Engineer: The target is a DNA methyltransferase from Catenulispora, possibly just one domain of it: MIDIRDIDEPVAASQPLTRAITRYTMPGDLIVDLGCGDGRTLIEAIRADRLAIGIERNRRLAETAREAVVQATAHGGPGFAAVVVGELADVPKLIGPDSLGKATLVLVDMARVGVLGEHARVDAAEALGRFATVLDVGCALLRPGGHALVSAQSDLLDEIETAVDATSAFDMVEELCAPELGAVHRQVPAAVMRFAAAHA

The starting nanobody, numbered sequentially along its chain, is: DVQLQESGGGLVQAGGSLRLSCAASGSINLFFLMGWWRQAPGKEREFVARIDNEGYIILADSVKGRFTISIDSAENTLALQMNRLKPEDTAVYYCFAFRFQQYWGQGTQVTVSS

This is the structural model for those sequences.
């Protein structure tokens, strides 16, 4: 049984996205997880006294995430999370205009938003198009001074950095190496990038 | 600015029933999550019940089969029906809501006498 807990613990399954919660947010802050999967980040947000909205297009995974939220709540987690079923491009409409510009942190696993294949060949144009959608959604969700933390296949990093450099909406502030963790994707080496919203 | 106001608390004998209501100053249909938490003297605040924007309901194990949570959109209220009350249900009950920040009511006292 793997139990992801505090920072500084040597945990084989430790996730850079999990550490981002306590590092880049305060209790009560809003986190949006684009492609929340089975809800692991929602559980950690609840345990860390944060507010979280998980977006998941797969109804089965969303139900699993909702059940995970139930368990974290029942075990006394002080934070709160909700799961919204929907597509990435629809997120601003799904969460409503009053919730735009409110997130302190946006989390994205590009594998879960439909970018990944198992093979070394990568369709760069398709990957960039999906990443442009991530940037647009992140920009709409984030408060001034907020961050997006994006996990992507390592062979896409140059294209992603080029796309970010071509825009003024975000600055890349950090590349976090987590190759051995496989925490965000186990089929292809992955890295985690942190972007700061450039507009105040 | 959203405000939550609880009502319906009071003194009741064990085995009795109470219905708590929580009125919101804005439309409750805009919240992703609403619910009830309670705090007994000298204890930590604990989860009681919640309902999300798709109608998915979660109840604490200690109240399953006895408590029911619901939203009345016409009255713009969240309700907690509490049946078969026990002395251990004695607490201040807080209404909670979440949209982009958390909102809490002031609490209402429920006292269950043996």
């Amino acid at each position: 049984m793997i139990d992801i807990r505090d920072i500084d613990e040597p945990v084989a399954a430790s996730q850079p996205l999990t550490r981002a919660i306590t590092r880049y947010t305060m209790p009560g802050d809003l986190i949006v997880d684009l492609g929340c999967g089975d809800g692991r980040t929602l559980i950690e947000a609840i345990r860390a006294d944060r507010l979280a909205i998980g977006i998941e297009r797969n109804r089965r995974l969303a139900e699993t995430a909702r059940e995970a939220v139930v368990q974290a709540t029942a075990h006394g987690g002080p934070g709160f999370a909700a799961v919204v079923v929907g597509e990435l491009a629809d997120v601003p409409k799904l969460i409503g205009p009053d919730s735009l510009g409110k997130a302190t942190l946006v989390l994205v696993d590009m594998a879960r938003v439909g970018v990944l294949g198992e093979h070394a060949r990568v369709d760069a144009a398709e990957a960039l198009g999906r990443f442009a959608t991530v940037l647009d959604v992140g920009c709409a969700l984030l408060r001034p001074g907020g961050h997006a933390l994006v996990s992507a296949q390592s062979d896409l990093l140059d294209e992603i950095e080029t796309a970010v450099d071509a825009t003024s909406a975000f600055d890349m502030v950090e590349e976090l190496c987590a190759p051995e963790l496989g925490a965000v994707h186990r089929q292809v080496p992955a890295a985690v990038m942190r972007f700061a919203a450039a507009h105040a | 600015d959203v405000q939550l106001q609880e009502s319906g608390g009071g003194l009741v004998q064990a085995g009795g029933s109470l219905r708590l209501s929580c009125a919101a100053s804005g439309s409750i249909n805009l919240f992703f999550l609403m619910g009830w938490w309670r705090q007994a003297p000298g204890k930590e605040r604990e989860f009681v019940a919640r309902i999300d924007n798709e109608g998915y309901i979660i109840l604490a194990d200690s109240v399953k089969g006895r408590f029911t949570i619901s939203i009345d959109s016409a009255e713009n209220t969240l309700a907690l029906q509490m049946n078969r009350l026990k002395p251990e249900d004695t607490a201040v009950y807080y209404c909670f809501a979440f949209r982009f920040q958390q909102y809490w009511g002031q609490g209402t006292q429920v006292t269950v006498s043996s």

Analyst: All structures and binding effects here are inferred by computation, not observed.

Engineer: If I introduce F100Y in CDR3, does predicted binding go down?

Analyst: No, it goes up, and this design becomes the incumbent. Tyrosine lies against target D98, S99 and K102, just as phenylalanine does, while binder L33 loses touch with target F80. A hydroxyl may suit those polar neighbours, but no new contact explains the gain.

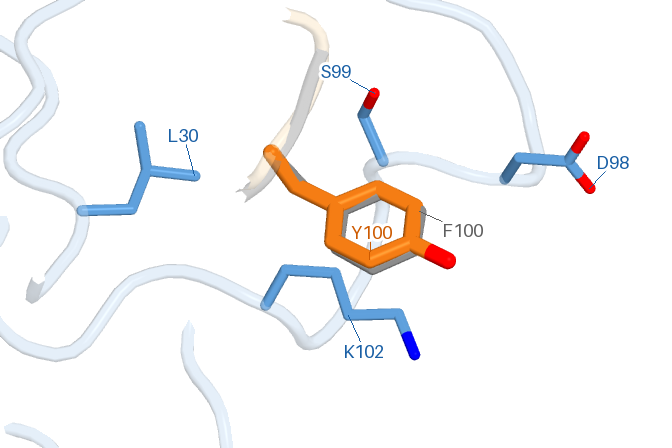
F100Y beside target D98, S99 and K102, with the old side chain gray, the new one orange and target residues blue. The close-ups each come from a single predicted structure, whose polar contacts are dashed; only those that persist from model to model count as bonds in the text.

Engineer: Would the F96I variant, also in CDR3, bind better or worse than the incumbent?

Analyst: Neither; it is predicted to be about the same, so F96 stays. Both side chains rest on target F80, suggesting that an aromatic ring is optional here. Binder F32 picks up target A82 and binder L33 regains F80, without net benefit.

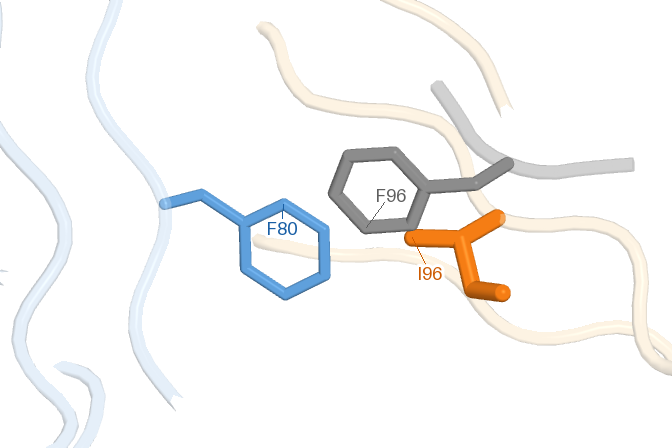
F96I beside target F80.

Engineer: If F98Y were adopted in CDR3, would it be worth keeping?

Analyst: No, predicted binding declines sharply. Binder F98 sits on a hydrophobic strand surface formed by target L30, L51, I53, F80, A81 and A82. With tyrosine, the complex cannot be modelled reliably. Burying a hydroxyl among nonpolar side chains is a plausible cost.

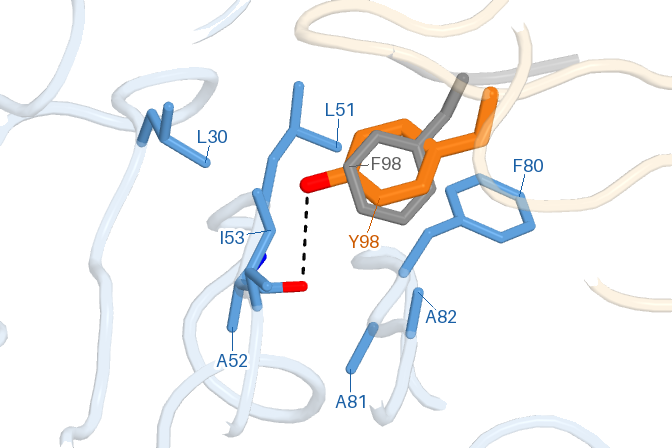
F98Y with target L30, L51, I53 and F80 to A82.

Engineer: Does I58V/F98V compromise binding relative to the incumbent?

Analyst: Yes, the prediction is worse. In CDR2, shortening I58 keeps target V70 but gives up R66. In CDR3, valine reaches only target L51 and F80, a fraction of the patch that phenylalanine covers. Both changes shrink the packing, so I can't assign the loss to either alone.

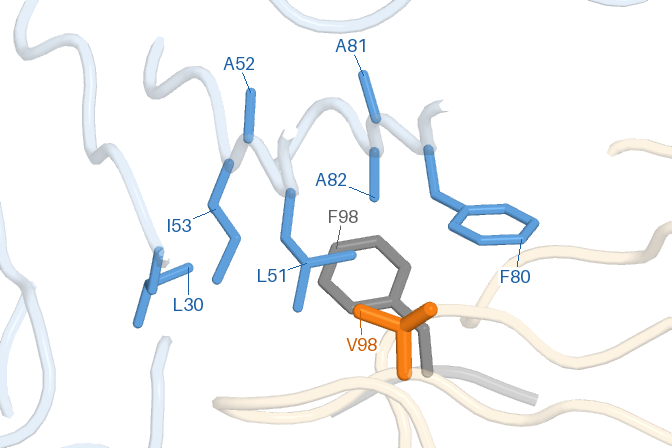
F98V with target L30, L51, I53 and F80 to A82.

Engineer: If I introduce Y100R, does modelled binding go down?

Analyst: Yes, it drops steeply. Tyrosine's packing against target D98, S99 and K102 gives way to a complex with no dependable arrangement. Arginine's positive charge may be unwelcome beside K102, even with acidic D98 nearby, but that is an inference.

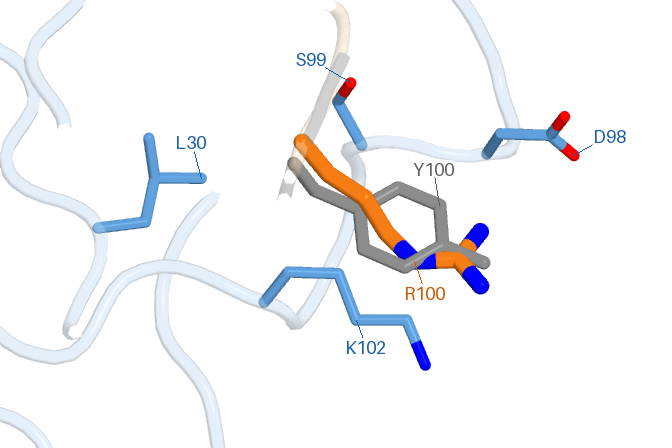
Y100R near target D98, S99 and K102.

Engineer: Would L30I, in the binder's CDR1, bind better or worse?

Analyst: Neither; predicted binding is about the same, and leucine stays. Neither residue makes a lasting contact with the target, so rearranging the side chain's branch probably has little to affect.

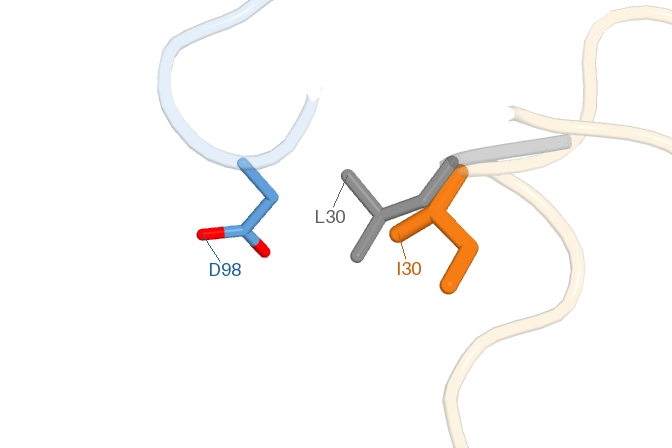
Binder L30I with target D98.

Engineer: If Y100E were adopted, would it be worth keeping?

Analyst: Not especially; predicted binding barely changes, so we keep Y100. Glutamate touches target K102 but lets go of D98 and S99. A favourable charge near the lysine might offset the lost packing, though no salt bridge appears. That would also fit arginine's poor showing.

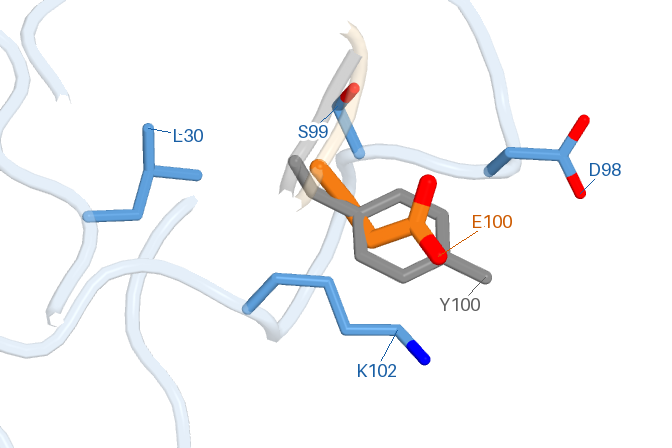
Y100E near target D98, S99 and K102.

Engineer: Does E54Y/F98I compromise binding?

Analyst: Yes, severely, according to the prediction. In CDR2, E54 forms salt bridges with target R59 and R66, packs against V85 and hydrogen-bonds to its backbone. Binder F98 covers the hydrophobic strands. Replacing both leaves no trustworthy placement of the binder. Either change could be responsible, though every design replacing F98 so far fares worse.

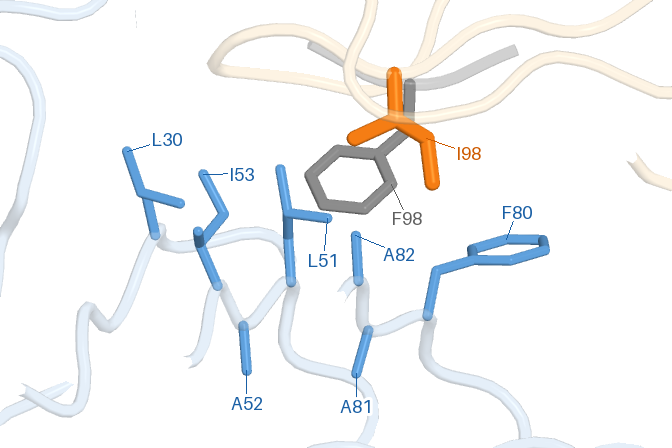
F98I with target L30, L51, I53 and F80 to A82.

Engineer: If I introduce R99D in CDR3, does predicted binding go down?

Analyst: No, it goes up, and R99D joins F100Y in the incumbent. Arginine forms a salt bridge with target D98, whereas aspartate only grazes target L30, I53 and S99. The contacts don't explain the improvement, but they show that this salt bridge is dispensable in the model.

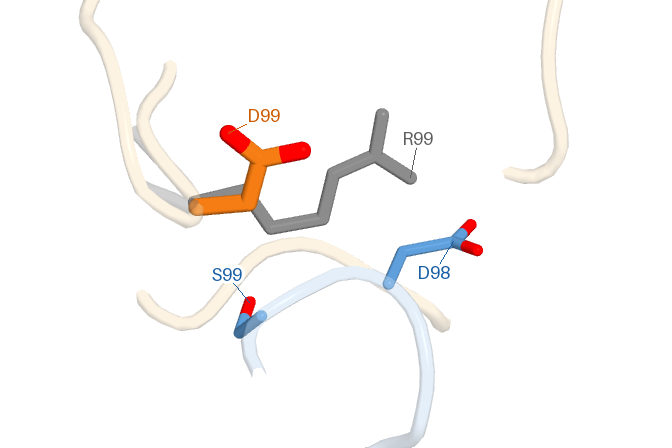
R99D near target D98 and S99.

Engineer: Would the D99P variant bind better or worse than the new incumbent?

Analyst: Far worse, by prediction. Aspartate makes only glancing contacts, yet with proline no convincing complex emerges. Proline restricts the backbone and removes its amide hydrogen, so it may distort the loop that presents binder F98 and Y100.

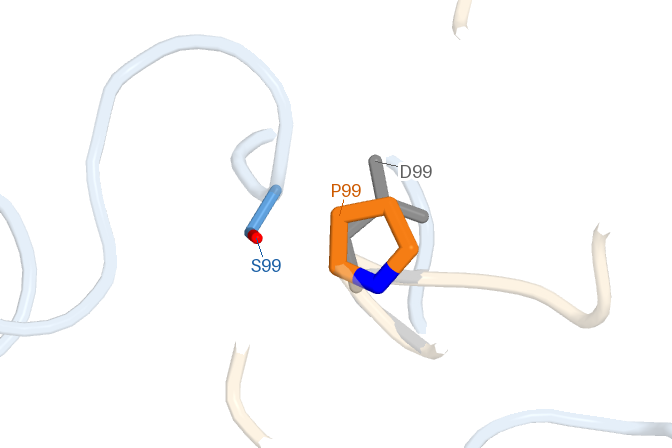
D99P near target S99.

Engineer: If F32Y/Y56G were adopted, would it be worth keeping?

Analyst: No, modelled binding declines greatly. In CDR1, F32 packs against target I53, V84 and I95. Tyrosine loses V84 but adds hydrogen bonds to target S99 and the G96 backbone. In CDR2, glycine gives up Y56's packing on target R66, and binder E54 also loses its hold on V85. The new hydrogen bonds apparently can't cover these losses, though the two changes aren't separated.

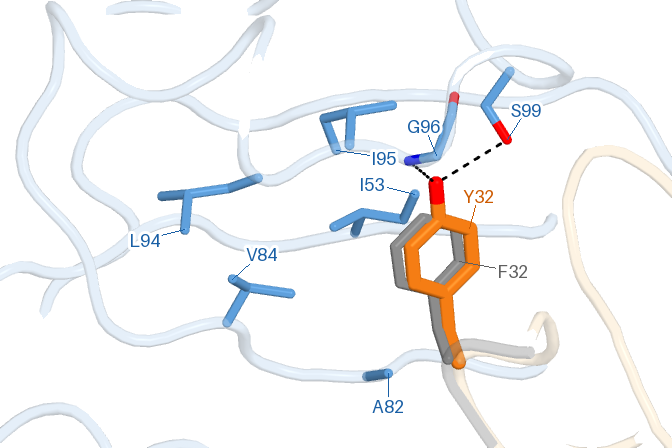
F32Y with target I53, V84, I95, G96 and S99.

Engineer: Does E54Q compromise binding?

Analyst: No, it's a large predicted improvement, and we carry it forward. Glutamine trades the salt bridges to target R59 and R66 for a hydrogen bond to R66. It keeps the packing and backbone hydrogen bond at V85 and adds V84. A neutral amide is probably easier to bury beside these valines than a carboxylate. Elsewhere, binder F47 shifts from target T73 to V70, binder R50 also reaches V70, and binder Y56 gains target E63.

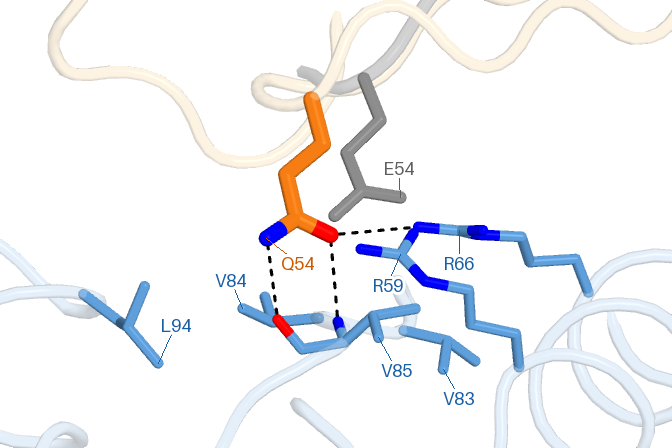
E54Q with target R59, R66, V84 and V85.

Engineer: If I introduce N53R in CDR2, does predicted binding go down?

Analyst: No, it holds steady, and N53 stays. Asparagine just brushes target V84 and L94, while arginine hydrogen-bonds to the backbone of L94 and I95. The cost of ordering and desolvating a long, charged side chain may cancel that gain.

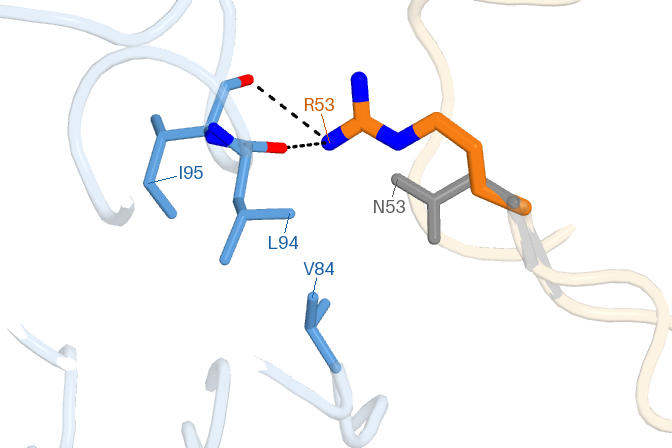
N53R with target V84, L94 and I95.

Engineer: Would the F32L/L33V variant, in CDR1, bind better or worse?

Analyst: Better in the prediction, so both enter the incumbent. At this stage F32 touches target I53, I95 and S99; leucine keeps the isoleucines and exchanges S99 for A82 and V84. L33 only skims target A82, whereas valine packs against it and F80.

Binder R50 also gains target F80, binder Y56 hydrogen-bonds to target E67, and binder Y100 picks up target S99. Meanwhile binder F98 loses target A81, and binder W104 leaves F80. The smaller pair may seat better on the strands, but neither change earns the credit alone.

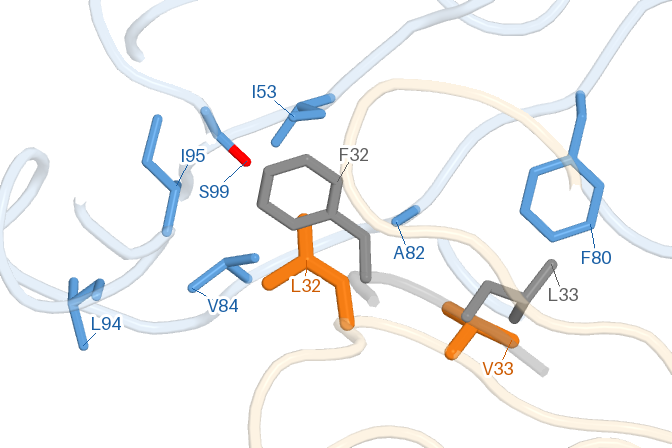
F32L/L33V with target I53, F80, A82, V84 and I95.

Engineer: If Q102K were adopted in CDR3, would it be worth keeping?

Analyst: Not especially; predicted binding barely changes, so Q102 remains. Lysine keeps glutamine's contact with target L51, adds F80 and hydrogen-bonds to the P78 backbone. These extra contacts bring no clear advantage.

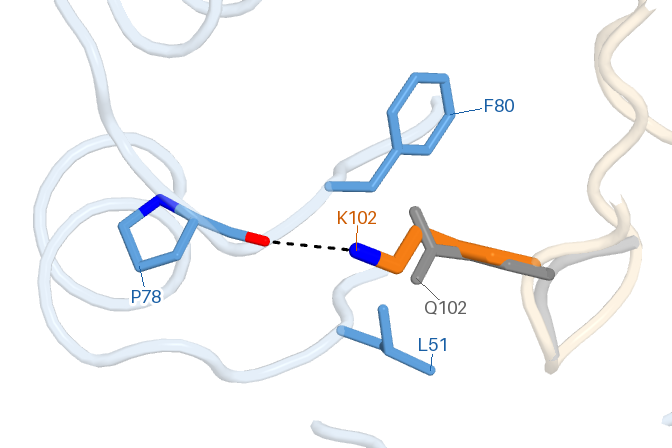
Q102K with target L51, P78 and F80.

Engineer: Which design is best overall?

Analyst: The one carrying F32L/L33V/E54Q/R99D/F100Y, which has a confidently modelled interface and is predicted to bind far better than the start: DVQLQESGGGLVQAGGSLRLSCAASGSINLFLVMGWWRQAPGKEREFVARIDNQGYIILADSVKGRFTISIDSAENTLALQMNRLKPEDTAVYYCFAFDYQQYWGQGTQVTVSS

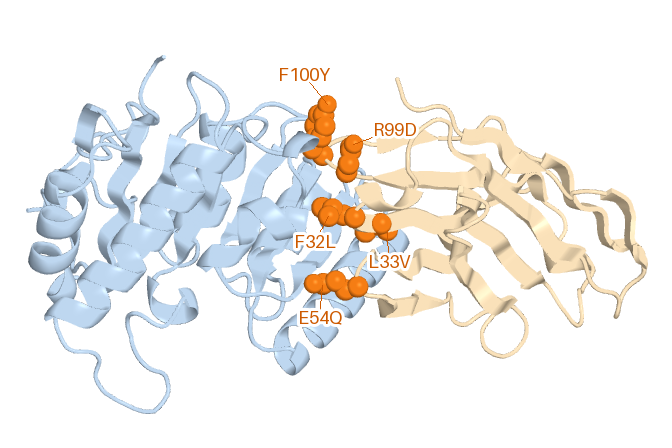
The final complex, with the target pale blue, the binder pale orange and side chains that differ from the start as orange spheres.

Engineer: What does this target want from a binder?

Analyst: The predictions favor nonpolar coverage of the target's strands around L51, I53, F80, A82 and V84. That means phenylalanine at binder 98, leucine and valine together at 32 and 33, and a hydrophobic residue at 96.

Along the target helix from E63 to V70, the preferred design uses binder F47, R50, Y56 and I58 for packing and D52 for a salt bridge to R66. Neutral glutamine is favored at binder 54, hydrogen-bonding to target R66 and the V85 backbone. In CDR3, aspartate is favored at 99, and tyrosine at 100 beside target K102, with glutamate tolerated there.

The predictions argue against tyrosine at binder 98, proline at 99 and arginine at 100, and against the pairs I58V/F98V, E54Y/F98I and F32Y/Y56G. Here, extra hydrogen bonds or salt bridges alone are a poor guide to predicted binding.